Minibinder variants against a FixG C-terminal immunoglobulin-like domain

The target was the FixG C-terminal immunoglobulin-like domain-containing protein from Nitrososphaerota.

Target sequence: MFGKKGLVFEKLKISNSKIDSDKFSTITLNLKNNEEKFDSITVITKTDDLNNQYLKIDKPSFQLPSLDFPNRNTGDHTITITPYNIPLNKMTFKITVEVFANNKLKSVLRKEFDLNVLKKPENKKT

Starting minibinder: MTALEKFEDFYKKNKKSFNIYQKMIAKMFRKMVKKGAKGGEDALSEKELQEEFEVFLEKMEQYKNQ

Modelled complex:
Amino acid sequence: MFGKKGLVFEKLKISNSKIDSDKFSTITLNLKNNEEKFDSITVITKTDDLNNQYLKIDKPSFQLPSLDFPNRNTGDHTITITPYNIPLNKMTFKITVEVFANNKLKSVLRKEFDLNVLKKPENKKT
Amino acid sequence: MTALEKFEDFYKKNKKSFNIYQKMIAKMFRKMVKKGAKGGEDALSEKELQEEFEVFLEKMEQYKNQ
Repeated sequence: MFGKKGLVFEKLKISNSKIDSDKFSTITLNLKNNEEKFDSITVITKTDDLNNQYLKIDKPSFQLPSLDFPNRNTGDHTITITPYNIPLNKMTFKITVEVFANNKLKSVLRKEFDLNVLKKPENKKT
Repeated sequence: MTALEKFEDFYKKNKKSFNIYQKMIAKMFRKMVKKGAKGGEDALSEKELQEEFEVFLEKMEQYKNQ
């Protein structure tokens, strides 16, 4: 999906889409405007309702600097996602990143990631 | 009922159950209404506010179980 006119993801990536339950993954984003100004930029990151108790998201909601001039960007910002008390040998989480701006409730950007988490065996074998 | 009246009724009835995302969305809606009351170039008509209230309800349901 293209971003809304004037705002795009200049960078949006997940460091690892498959991790062991004792590791973490990061989402890195950087937003860029064209000619339109964007203020009150808010990023919300969430996981699906059924499994939200099994992930910790360090910044579930945060604000980015305003983009008041043409062709600027927000710089890189990271969100850390850490598995917690994984009950199954393998779980897949859907991570949604939504971006809001200019005090409008219709999101200007949206992206989903799959994060696969494998439960580390609880034995002494290495 | 105006969009503001619908919002305040919804907020009053449901605020105890709002999670952090729902609180953020509600704050954004109030800010939008306040901008409209100032009447500048960001002012929204009542029709536009009704449309934004429907978006608000969609977002509240989308984020309800976080």

All structures and effects on binding came from computed models of the complex, and none was measured.

Following p.Tyr63Phe and p.Asn65Ser, the binder was predicted to bind far less tightly than the starting design, the first incumbent. Tyr63, in the binder's third helix, had packed against target Ile44 and Lys46 and hydrogen-bonded to Glu98, while Asn65, in the tail, had rested on target Asp49. The variant had no reliable binding pose. Phenylalanine lacks the hydrogen-bonding hydroxyl, a plausible cause, although the tail change could have contributed.

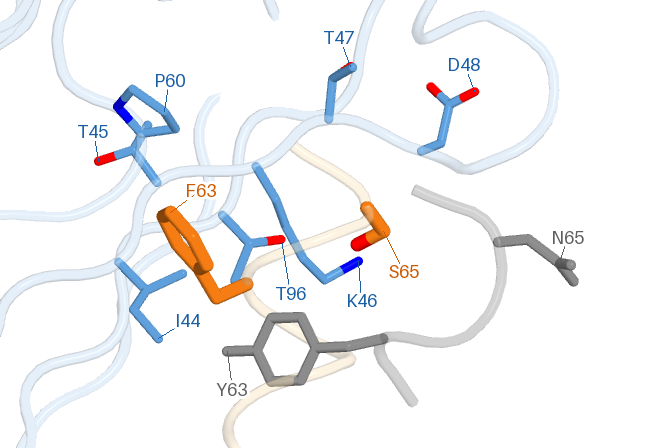
The p.Tyr63Phe and p.Asn65Ser variant laid onto the earlier pose near target Ile44, Lys46 and Asp48, with old side chains gray, new ones orange and target residues blue. Throughout, dashed lines are the polar contacts of just the one model drawn; the text follows the consensus of the predictions, so the two can differ.

Adding p.Tyr21Glu and p.Leu44Lys was expected to make binding much weaker. Tyr21, in the binder's second helix, had lain against target Ile44, Lys46 and Pro60 and hydrogen-bonded to the backbone of Thr45. The binder's own Leu44, in a loop, had no lasting target contact. The variant could not be placed with confidence, and replacing a broad ring with a short, charged side chain seemed the likelier cause.

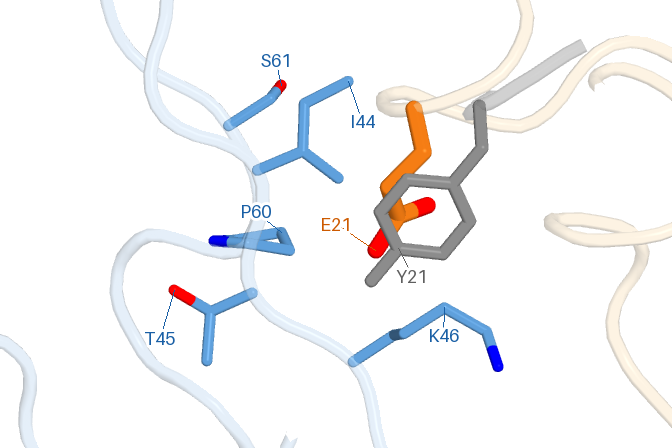
The p.Tyr21Glu change beside target Ile44, Thr45, Lys46 and Pro60.

The variant pairing p.Tyr21Glu with p.Tyr63Arg was modelled as binding far less tightly than the incumbent. It lost both tyrosines that had covered target Ile44 and Lys46, and no dependable pose emerged. Either loss might have been enough.

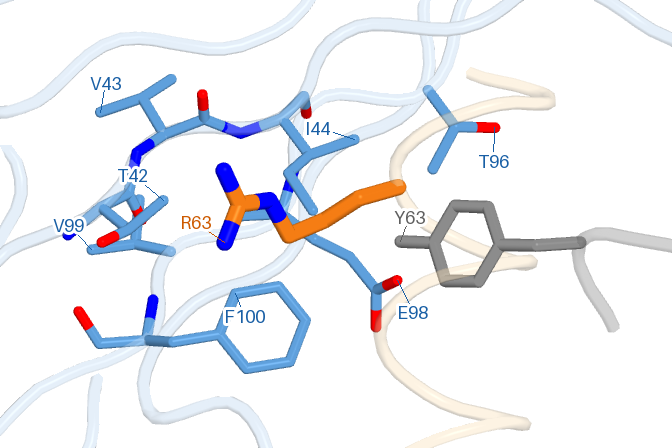
The p.Tyr63Arg change, laid onto the earlier pose, near target Ile44, Glu98 and Phe100.

With only p.Tyr63Arg, predicted binding again fell sharply, and the pose was uncertain. Arginine could in principle pair with target Glu98, but it would also bring positive charge near Lys46. The result suggested that a flexible charged chain could not replace tyrosine's combination of ring and hydroxyl.

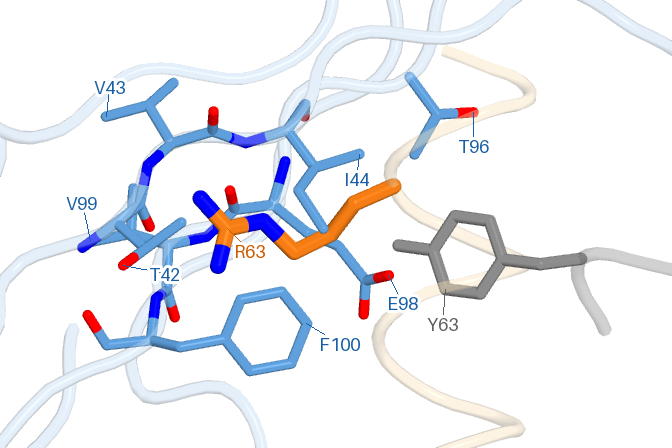
The single change p.Tyr63Arg, laid onto the earlier pose, near target Ile44, Thr96 and Glu98.

Adding p.Lys59Arg was expected to make binding tighter, and this variant became the incumbent. Lys59, in the binder's third helix, had formed a salt bridge with target Glu98 and leaned on Phe100. Arg59 kept the Phe100 contact and hydrogen-bonded to the backbone of target Leu105, though the salt bridge was absent from this model. Binder Gln66 also gained a hydrogen bond to target Asp49. Arginine's longer reach and additional donors probably suited the backbone bond.

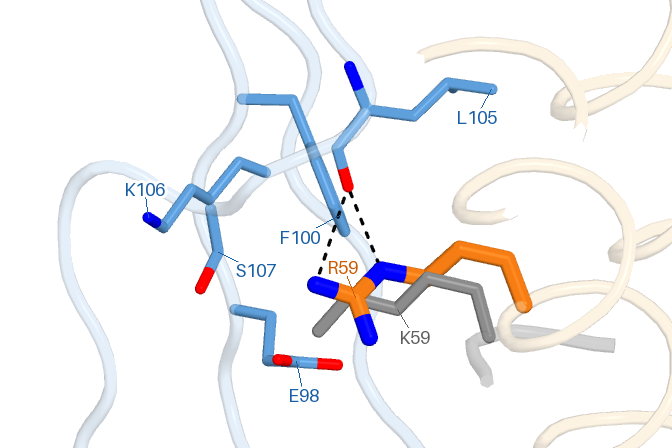
The p.Lys59Arg change among target Glu98, Phe100 and Leu105.

Taken alone, p.Glu52Asp gave a variant predicted to bind far less tightly than the incumbent. Glu52, in the binder's third helix, had only grazed target Lys104 and Leu105, yet shortening it by one carbon left no credible pose. Those faint contacts did not explain so large a loss, although aspartate is generally less favorable in helices.

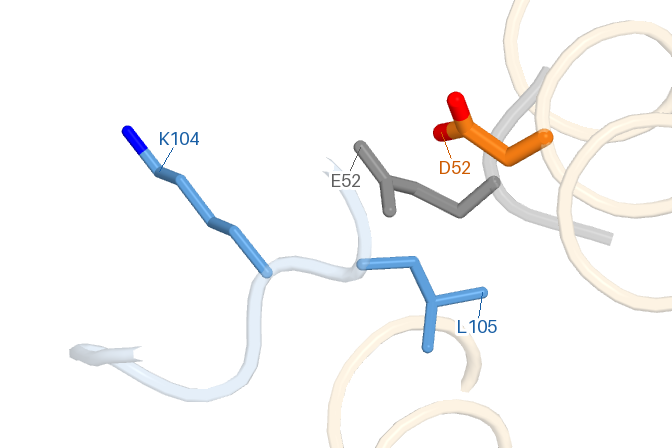
The p.Glu52Asp change beside target Lys104 and Leu105.

Following p.Leu44Val and p.Tyr63Lys, the binder was expected to hold the target much more loosely. Binder Leu44 had merely brushed target Lys104, whereas Tyr63 had packed on Ile44 and Lys46 and bonded to Glu98. The model settled on no trustworthy pose. As with arginine, losing the tyrosine was the more likely cause.

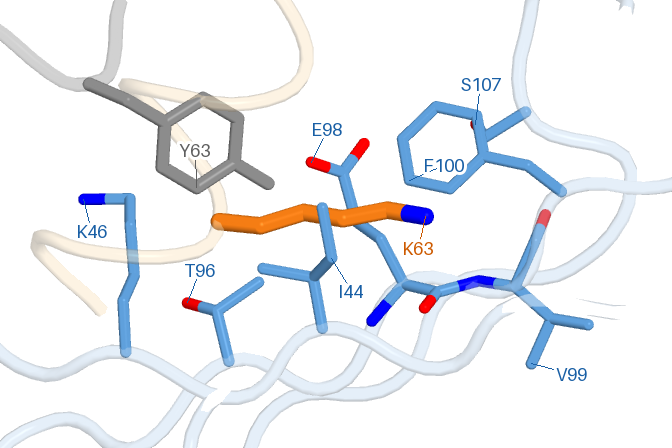
The p.Tyr63Lys change, laid onto the earlier pose, near target Ile44, Lys46 and Glu98.

Introducing p.Met28Glu and p.Phe29Tyr made predicted binding far weaker. In the binder's second helix, Met28 had nestled against target Thr42, Phe100 and Leu105, and Phe29 had also met Leu105. No convincing pose remained. Both changes put polar groups against a largely hydrophobic patch, where shedding water would probably be costly.

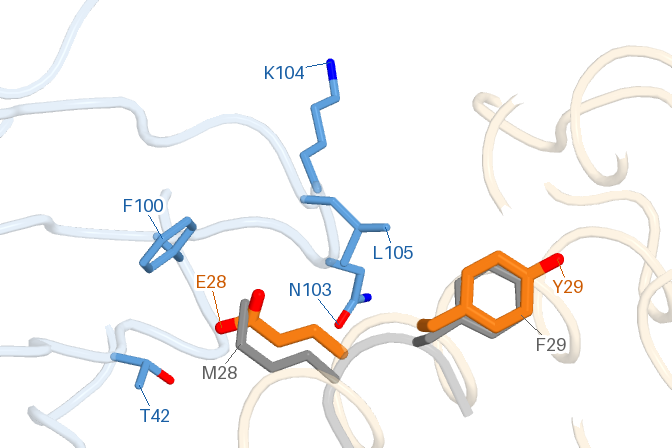
The p.Met28Glu and p.Phe29Tyr changes near target Thr42, Phe100 and Leu105.

The p.Met28Phe and p.Met32Asn variant was modelled as binding much less tightly than the incumbent, again without a reliable pose. Binder Met32 had only skimmed target Asn103 and Lys104. Phenylalanine kept position 28 hydrophobic, but its rigid ring may have fitted poorly where methionine could bend between target Thr42, Phe100 and Leu105. The asparagine's share could not be separated.

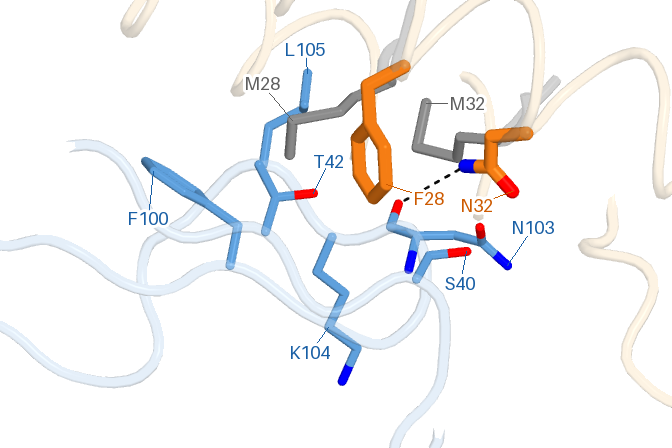
The p.Met28Phe and p.Met32Asn changes near target Phe100, Asn103, Lys104 and Leu105.

After p.Ile25Val and p.Phe29Val, predicted binding dropped steeply. Both original residues, a turn apart in the binder's second helix, had packed on target Leu105, and the variant's placement was uncertain. Two smaller side chains plausibly left that leucine poorly covered, and valine is also a weak helix former.

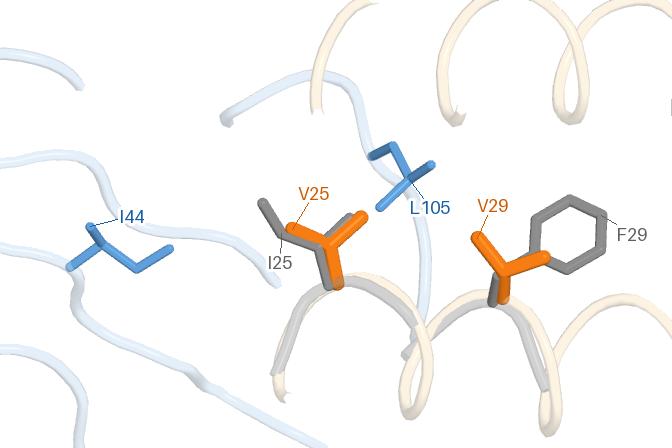
The p.Ile25Val and p.Phe29Val changes near target Ile44 and Leu105.

Adding p.Met32Lys was expected to weaken binding. Where methionine had lightly touched target Asn103 and Lys104, lysine packed on Asn103, so closer contact brought no benefit. A positive charge near target Lys104 may have been unfavorable, though the contacts did not establish this.

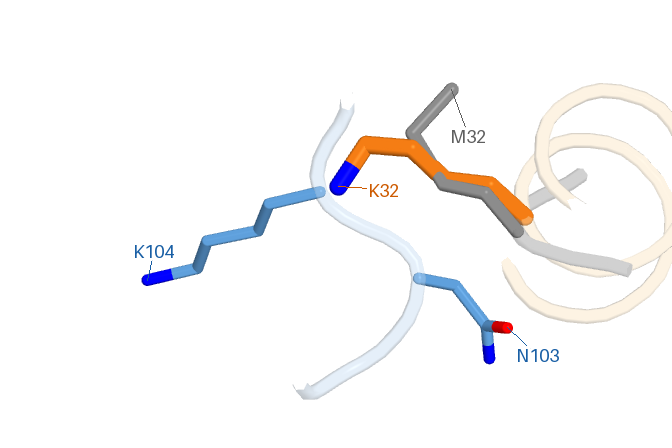
The p.Met32Lys change beside target Asn103 and Lys104.

The variant carrying p.Ile20Val and p.Met32Ala was predicted to bind more tightly than the incumbent, and replaced it. Val20, in the binder's second helix, packed on target Pro60 as isoleucine had, and Ala32 only grazed Asn103. Elsewhere, binder Met24 now met target Ser61 and Gln63, and binder Glu52 hydrogen-bonded to the backbone of Leu105. Smaller side chains may have let the helices seat better, but neither change was tested alone.

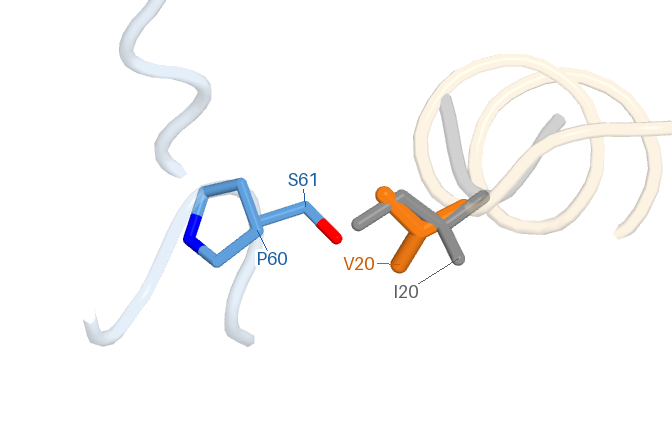
The p.Ile20Val change beside target Pro60 and Ser61.

Following p.Lys31Gln and p.Glu52Ser, the binder was expected to bind less tightly. Position 31, in the second helix, traded packing on target Asn103 for a hydrogen bond to Gln63. Ser52 lost the backbone bond to target Leu105, and binder Ile25 lost its packing on that residue. Binder Lys35 gained a salt bridge with target Asp39, but the looser hold on Leu105 may have outweighed the additions.

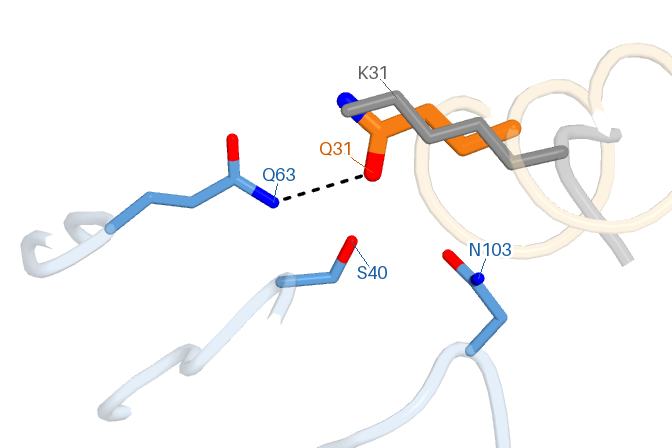
The p.Lys31Gln change near target Ser40, Gln63 and Asn103.

Introducing p.Arg59Ala made predicted binding weaker. In the incumbent, Arg59 had formed a salt bridge with target Glu98, packed on Phe100 and bonded to the Leu105 backbone. Alanine kept none of this, and the binder shifted. Its Val20 left target Pro60, and its Tyr21 moved from Ile44 and Thr45 to Thr47 and Leu50. Arginine thus appeared to help position the whole interface.

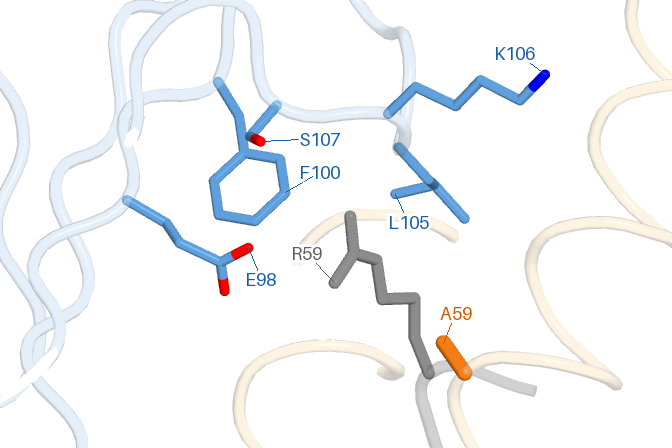
The p.Arg59Ala change near target Glu98, Phe100 and Leu105.

The p.Leu4Lys and p.Gly36Ala variant was modelled as binding more tightly, and became the incumbent. Neither position, in the binder's first and second helices respectively, made steady target contact before or after. Binder Lys35 gained the salt bridge with target Asp39. Alanine may have steadied the helix next to Lys35, but the effect was indirect and could not be assigned to either change.

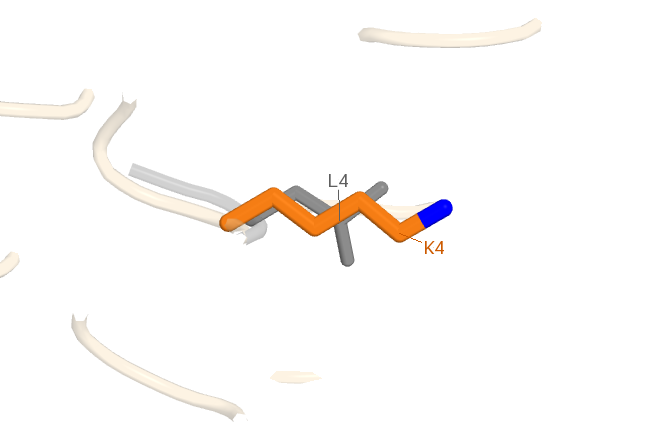
The p.Leu4Lys change, with no target residue close enough to be drawn.

With p.Met28His, the binder was predicted to bind far less tightly. Histidine still packed on target Phe100 and Leu105, spread to Ser40, Ala101 and Asn103, and hydrogen-bonded to Thr42 and the backbones of Ser40 and Lys104. However, binder Lys31 lost its contact with target Asn103, and binder Asp42 came near the like-charged target Asp39. Despite the added bonds, a rigid polar ring seemed to suit this patch less well than methionine.

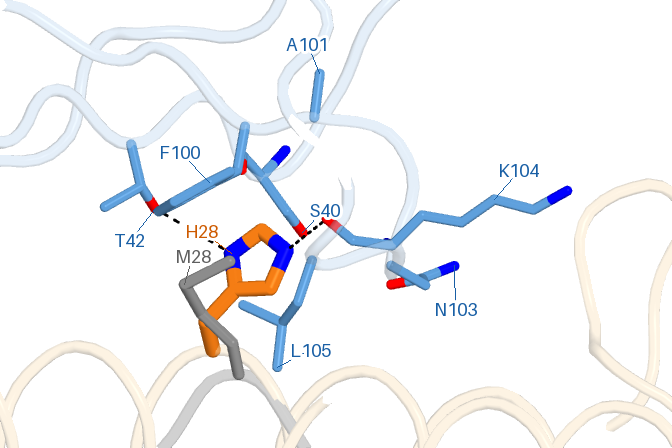
The p.Met28His change among target Ser40, Thr42, Phe100 and Leu105.

The best design carried p.Leu4Lys, p.Ile20Val, p.Met32Ala, p.Gly36Ala and p.Lys59Arg. It was predicted to bind far more tightly than the starting design, with a confidently modelled interface.

Final sequence: MTAKEKFEDFYKKNKKSFNVYQKMIAKMFRKAVKKAAKGGEDALSEKELQEEFEVFLERMEQYKNQ

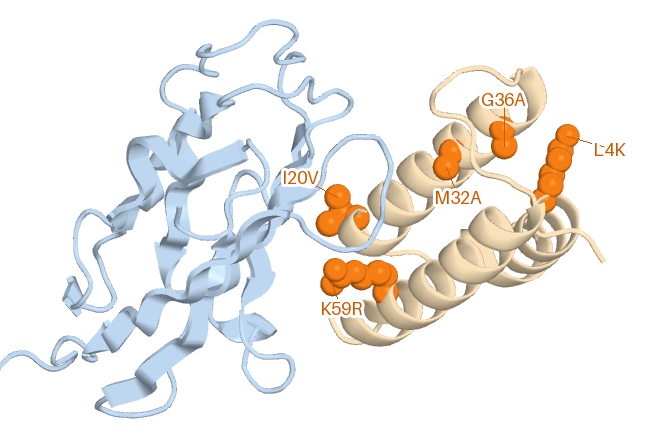
The final complex, with the target pale blue, the binder pale orange and side chains that differ from the start as orange spheres.

Overall, the predictions favored tyrosines at binder positions 21 and 63, with rings against target Ile44 and Lys46 and hydrogen bonds to the Thr45 backbone and Glu98. They favored flexible, nonpolar Met28 against target Phe100 and Leu105, with bulky hydrophobic Ile25 and Phe29 also covering Leu105. Binder Arg59 linked target Glu98, Phe100 and the Leu105 backbone, which binder Glu52 also reached. At the margins, smaller residues at binder positions 20 and 32 were favored as a pair, as were Lys4 and Ala36. The models argued against replacing either tyrosine, putting charge or a ring at position 28, shrinking the residues around target Leu105, shortening Glu52 or Arg59, and placing lysine at position 32.